# Side-chain swaps in a nanobody against an archaeal SCP2 domain-containing protein

The target was an SCP2 domain-containing protein from Archaea.

Target sequence: MPKLFSEEWVKEYMRLLNESEEYEQAAKDWEGDFLFVVEPDEGLTEPMYIYLDLYHGKARDGYMVKDPSQVNAAFEFRGKYSNWKKLLNGEIDPIKGLVTGKFKLRGNMAKVMRYAKAAKALVEVAQKVETELPE

Starting nanobody, numbered sequentially along the chain: QLQLVESGGGLVQAGGSMRLSCAASGTIIGRVTGWHRQAPGKQRELVARILLDVTLYDDSVKGRFTISRDNTKNTVYLQMNSLKVEDTAVYYCAAIDGNDEDAGARKTYWGQGTQVTVSS

The two are predicted to dock like this:
């Protein structure tokens, strides 16, 4: 089983996302790439960065980024590792994460909010990846 | 650059109701918006926030206050019911612009405030 937020995890996530009819429908007109930022806290000592090129209901590319200065994505979604785990466990949703300040979005938030169903589908697909969770 | 203008405050008897409005100079769809209040001699505290249909309330107002928004008017509302003397404060509208934390950018836009006074 791939470790959470490993290269293998990202590739499996993309495969499942590209098979998701729910995501494809909700994001059919979406154009914009993302940098997902996992900030250190309990259980993580260094930040992790995931790039994902989302286009018209598909992920065209995705990989772990070692040097985030080499990436200029249209959107950045950032939060602490413990909050990422809660998001992927279904304990919080991405909109609630933004309301409470547990997650922060850089970029055109009005555009992202118009696609709230797609954002939910992204998280639901991530929950389906067979994952070795660190403690 | 975003301007927020509150209205609807005033004097009300305990147990009464009041509705505050906050008109924004631009779209609120992509913004976490809400209300804070500051009673005399106290720090400003969160009352309620909203993004889309997701809300957050301070425990002291749950069940009595309702935050809502009208995206076509770029307006946020606070319906205050069952008002208590301890709800007396200046109420401030707030909007957070995309969690922009880059250098020089303001995190939160504030209105000038509207006074709410609850008399017994």
């Amino acid at each position: 089983m791939p470790k959470l937020f490993s290269e293998e995890w990202v590739k499996e996530y993309m495969r499942l996302l590209n098979e998701s009819e729910e995501y494809e429908q909700a994001a059919k007109d979406w154009e914009g790439d993302f940098l997902f930022v996992v900030e250190p806290d309990e259980g993580l000592t260094e930040p992790m960065y995931i790039y994902l090129d989302l286009y018209h209901g598909k992920a065209r590319d995705g990989y772990m980024v070692k040097d985030p200065s080499q990436v200029n994505a249209a959107f950045e979604f950032r939060g602490k590792y413990s909050n990422w785990k809660k998001l992927l466990n279904g304990e919080i949703d991405p909109i609630k994460g933004l309301v409470t300040g547990k997650f922060k979005l850089r970029g055109n938030m009005a555009k992202v909010m118009r696609y709230a169903k797609a954002a939910k589908a992204l998280v639901e697909v991530a929950q389906k990846v067979e994952t070795e969770l660190p403690e | 650059q975003l301007q927020l203008v509150e209205s609807g405050g005033g004097l009300v008897q305990a147990g009464g109701s009041m509705r505050l409005s906050c008109a924004a100079s631009g779209t609120i769809i992509g913004r976490v918006t809400g209300w804070h209040r500051q009673a005399p001699g106290k720090q400003r505290e969160l009352v309620a926030r909203i993004l889309l249909d997701v809300t957050l309330y301070d425990d002291s107002v749950k069940g009595r206050f309702t935050i809502s928004r009208d995206n076509t008017k770029n307006t946020v509302y606070l319906q205050m019911n069952s008002l208590k003397v301890e709800d007396t404060a200046v109420y401030y509208c707030a909007a957070i612009d995309g969690n922009d934390e880059d250098a020089g950018a303001r995190k939160t836009y504030w209105g000038q405030g509207t006074q709410v006074t609850v008399s017994s």

All structures and binding effects were computed from modelled interfaces, not measured.

## Step 1: V32I + L56D

Binder V32, in CDR1, grazed target L98 and V99, while L56, in CDR2, rested against target V99 and T100. Together, the swaps greatly strengthened the predicted interaction, and both were carried forward.

I32 settled against target V99, and D56 kept only T100. Binder V54 lost V99, but R49 now lay against target V99 and T100 and added a hydrogen bond to the T100 backbone. Isoleucine's extra methyl group may have filled a gap, or aspartate may have helped position the arginine.

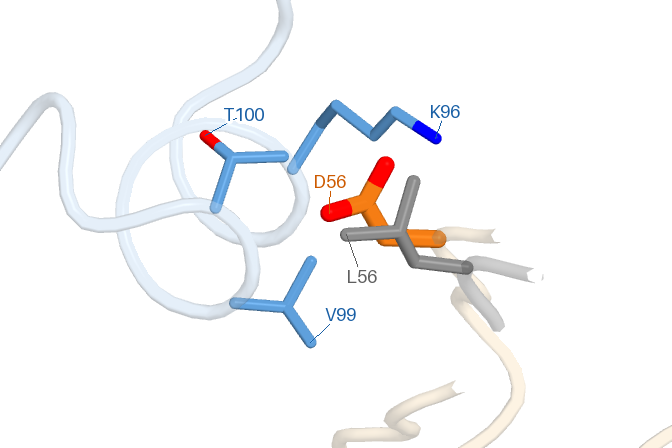
L56D beside target K96, V99 and T100, with the old side chain gray, the new one orange and target residues blue. The close-ups each come from a single predicted structure, whose polar contacts are dashed; the discussion ignores those that don't recur across predictions.

## Step 2: G30W

Binder G30, in CDR1, lightly brushed target M109, A110 and M113. The G30W variant was predicted to lose much of its affinity and was set aside.

The tryptophan met target A110, and the binder shifted, suggesting that the ring did not fit the original arrangement.

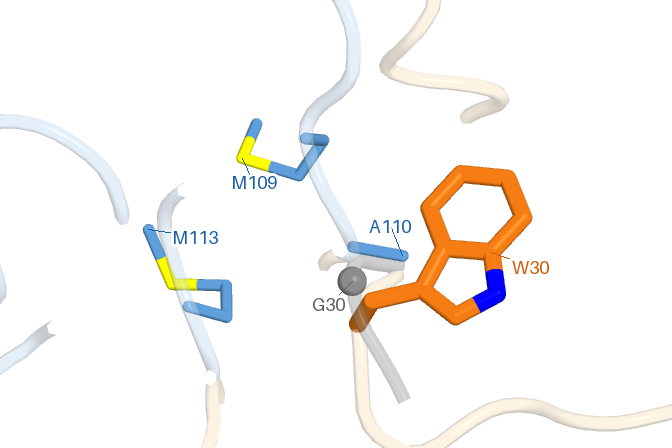
G30W beside target M109, A110 and M113.

## Step 3: I32V + L52Y

Binder I32 contacted target V99, and L52, in CDR2, contacted target M113. The swaps left the modelled hold far looser than that of the running best and were dropped.

V32 still reached V99, while Y52 met target M109, A110 and M113 and hydrogen-bonded to the A110 backbone. Other contacts appeared too, but binder R49 lost its bond to the V99 backbone and L51 lost target I95. Accommodating tyrosine may have cost more than it added, although I32V could also have contributed.

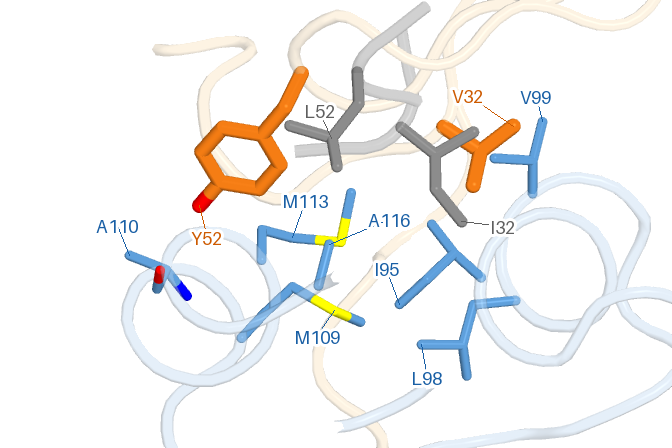
I32V + L52Y among target I95, L98, V99, M109, A110, M113 and A116.

## Step 4: L51V + V54L

In CDR2, binder L51 nestled among target I95, L98, V99 and M113, and V54 touched target I95 and K96. The variant was predicted to bind far less strongly than the running best and was discarded.

It could not be placed reliably on the target. Shortening L51 might have left a hydrophobic cavity, or lengthening V54 might have caused crowding.

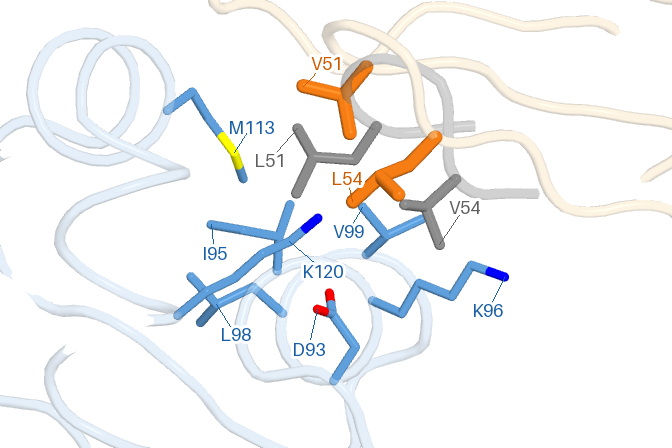
L51V + V54L with target residues including I95, K96, L98, V99 and M113.

## Step 5: N99G

Binder N99, in CDR3, hydrogen-bonded to the backbone of target M109. Introduced into the running best, N99G produced essentially no change in computed binding, so N99 stayed.

The glycine formed a main-chain hydrogen bond with target G107, perhaps compensating for the lost bond.

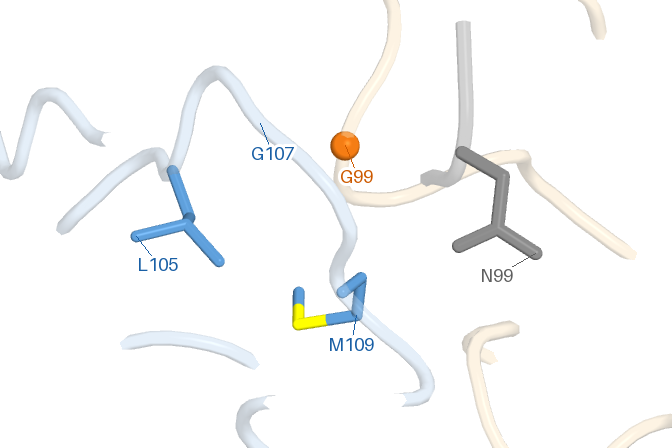
N99G near target L105, G107 and M109, with the old binder laid onto the new pose.

## Step 6: I50L + V54W

Binder I50, in CDR2, only skimmed target V99, while V54 leaned on target I95 and K96. With these swaps, the nanobody was expected to bind far worse, and neither was kept.

No dependable binding geometry emerged. Because I50L was conservative, crowding by tryptophan seemed the likelier cause, though it was not tested alone.

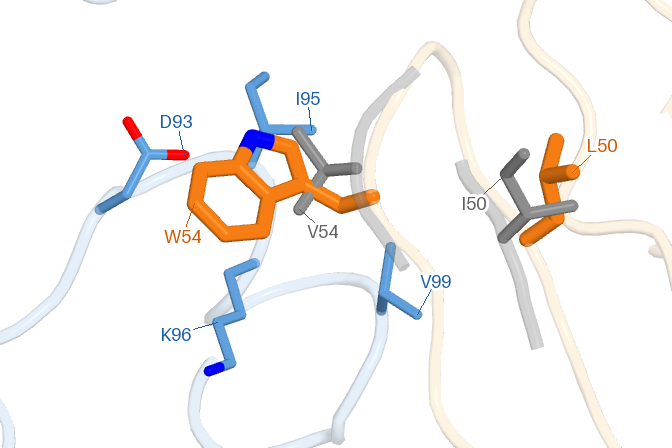
I50L + V54W beside target D93, I95, K96 and V99.

## Step 7: I50D + T55Y

Binder I50 had marginal contact with target V99, and T55, also in CDR2, made a backbone hydrogen bond to target K96. The pair greatly weakened the predicted interaction and was rejected.

The modelled complex was too uncertain for contacts to explain this. A charge replacing hydrophobic I50 may have disturbed the nanobody's own packing.

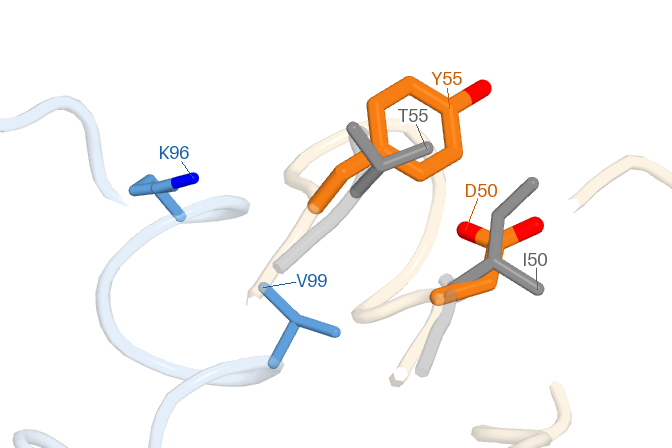
I50D + T55Y near target K96 and V99, with the variant laid onto the earlier design's pose.

## Step 8: G98Q + R106S

In CDR3, binder G98 grazed target G107 and M109, and binder R106 grazed target K104 and M109. The variant gained predicted affinity and became the running best.

Q98 lay against target K104 and M109 and hydrogen-bonded to the L105 backbone, whereas S106 made no lasting contact. Glutamine's reach and polar tip plausibly helped, but removing the arginine may also have mattered.

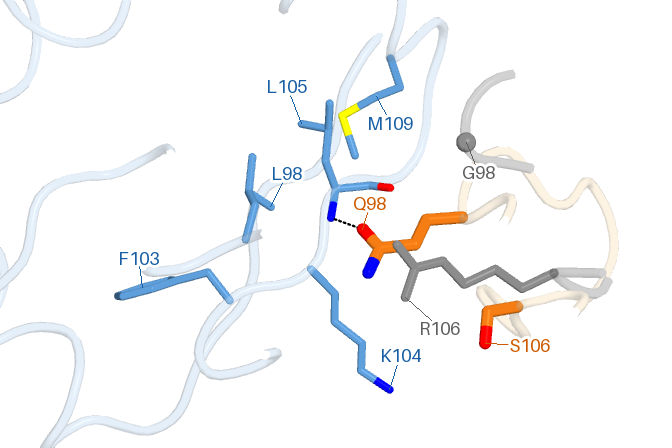
G98Q + R106S beside target L98, F103, K104, L105 and M109.

## Step 9: G30Y + T55W

Binder G30 lay just within reach of target M109, A110 and M113, and T55 had its backbone bond to target K96. The swaps left the computed hold looser, and the running best stood.

Y30 contacted target A110, M113 and R114, and W55 preserved the backbone bond. However, binder I29 lost target A110, and Q98 lost its bond to target L105. As with G30W, a ring here may have displaced neighboring parts of the binder.

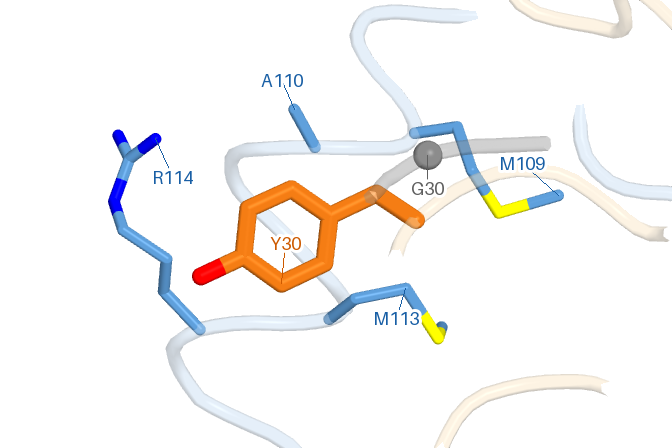
G30Y beside target M109, A110, M113 and R114.

## Step 10: L52V + Q98W

Binder L52 now touched target I95 and M113, while Q98 engaged target K104, L105 and M109. In the prediction, this variant bound far less strongly than the running best, so it was dropped.

V52 retained only M113. W98 met target L98 and M109 but lacked the L105 bond, and binder R49 lost its bond to target T100. Reduced hydrophobic coverage and missing hydrogen bonds could both have contributed.

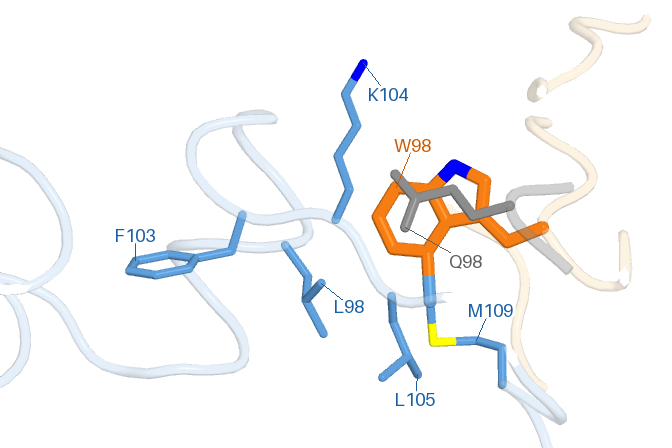
Q98W beside target L98, F103, K104, L105 and M109.

## Step 11: R49V + I50M

Binder R49, in CDR2, lay along target V99 and T100 and hydrogen-bonded to both backbones, while I50 scarcely reached V99. Introduced into the running best, the swaps produced a large predicted loss in binding and were not retained.

The binder's placement became uncertain. Valine's side chain cannot donate hydrogen bonds, a plausible cause, though I50M was not assessed separately.

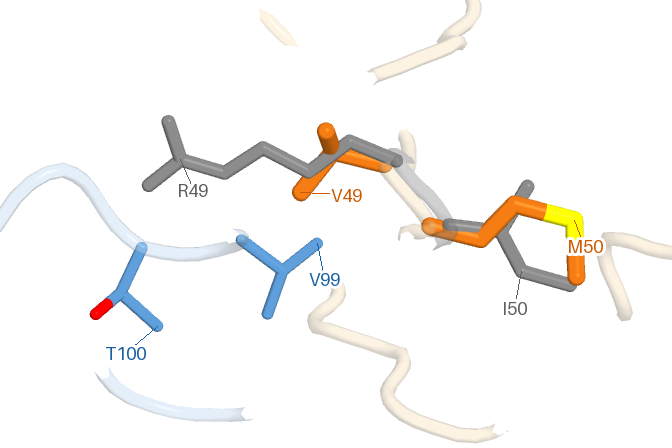
R49V + I50M near target V99 and T100, with the variant laid onto the earlier design's pose.

## Step 12: R49W + D100G

Binder R49 held the backbone of target V99 and T100, while D100, in CDR3, brushed target R106. With both swaps made, the nanobody was expected to bind worse, and the running best remained.

The binder adopted a different orientation, with W49 against target I95, V99 and M113 and G100 skimming target K104. Hydrophobic contact may have partly offset the loss of arginine's bonds.

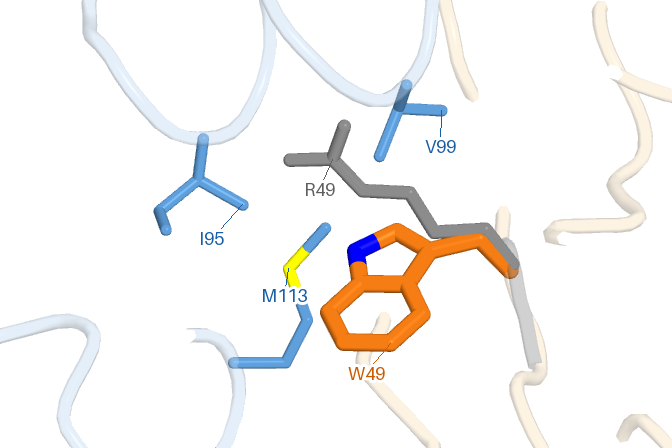
R49W near target I95, V99 and M113, with the old binder laid onto the new pose.

## Step 13: I32F + Q98M

Binder I32 rested on target V99, and Q98 contacted target K104 and M109 while bonding to L105. These swaps sharply weakened the computed interaction and were discarded.

No trustworthy arrangement was found. Phenylalanine may have been too bulky, and methionine lacked glutamine's hydrogen-bonding amide.

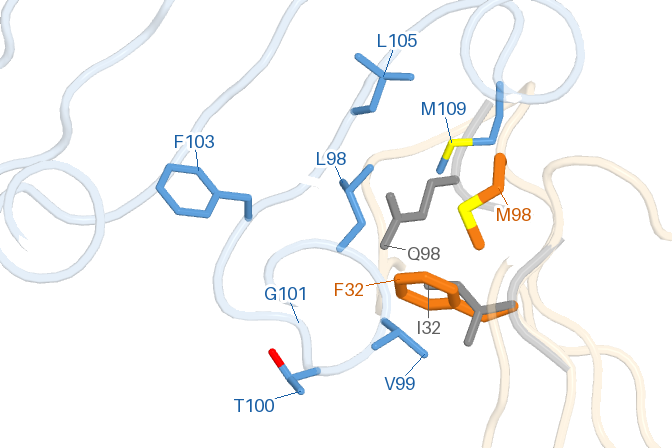
I32F + Q98M near target residues including V99, L105 and M109, with the variant laid onto the earlier design's pose.

## Step 14: D56Y + N99I

Binder D56 touched target T100, and N99 now sat against target G107. The variant lost a great deal of predicted affinity and was set aside.

Y56 kept T100, but I99 found no stable partner. Binder I29 lost target A110, and R49 lost both bonds to the target backbone. Together with step 1, this suggested that aspartate at position 56 supported R49.

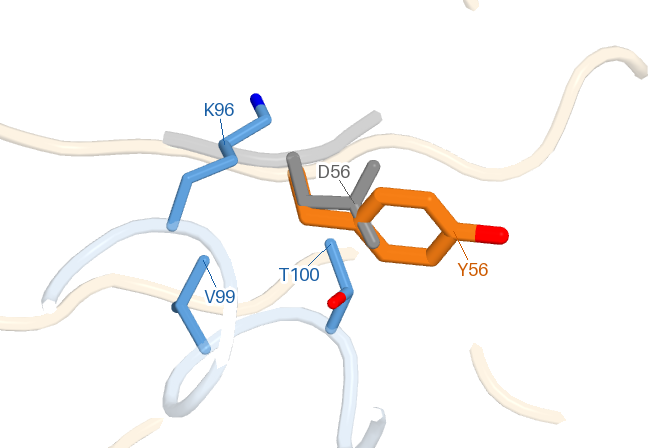
D56Y beside target K96, V99 and T100.

## Step 15: V54A

Binder V54 leaned against target I95 and K96. V54A left the modelled hold tighter than that of the running best and was kept.

Alanine retained I95 and exchanged K96 for target V99. A smaller side chain probably let CDR2 seat more comfortably, consistent with the losses in pairs containing V54L or V54W.

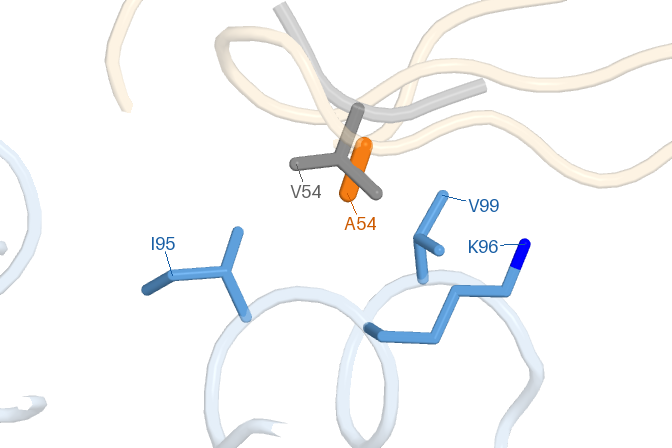
V54A beside target I95, K96 and V99.

## V32I + V54A + L56D + G98Q + R106S

The best design overall carried these five swaps and was predicted, with a confidently modelled interface, to bind far better than the start.

Final sequence: QLQLVESGGGLVQAGGSMRLSCAASGTIIGRITGWHRQAPGKQRELVARILLDATDYDDSVKGRFTISRDNTKNTVYLQMNSLKVEDTAVYYCAAIDQNDEDAGASKTYWGQGTQVTVSS

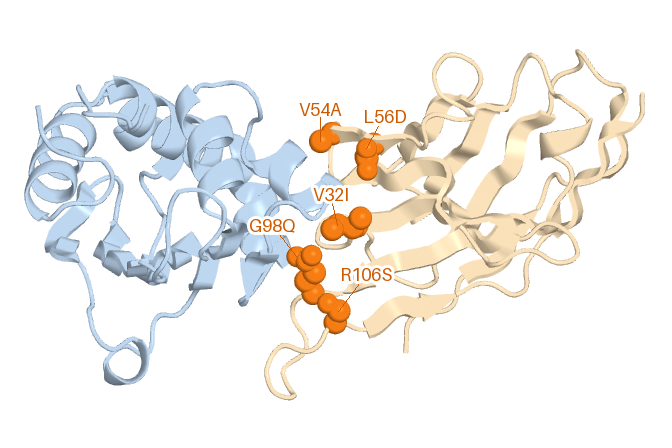
The whole final complex, with the target pale blue, the binder pale orange and side chains that differ from the start as orange spheres.

The predictions favored aliphatic side chains against the target's helical patch of I95, L98, V99 and M113: leucines at binder positions 51 and 52, isoleucine at 32 and a small alanine at 54. They also favored polar partners around that patch. Binder R49 bonded to the backbone of target V99 and T100, D56 sat against T100, and T55 made a backbone bond to target K96. Glutamine was preferred at binder position 98, although only its contact with target M109 persisted in the final model.

The predictions disfavored aromatic rings at binder position 30, bulk at 54, shorter side chains at 51 or 52, and changes that cost R49 its hydrogen bonds. Of these preferences, only those for alanine at 54 and against tryptophan at 30 rested on single swaps; the rest were inferred from pairs.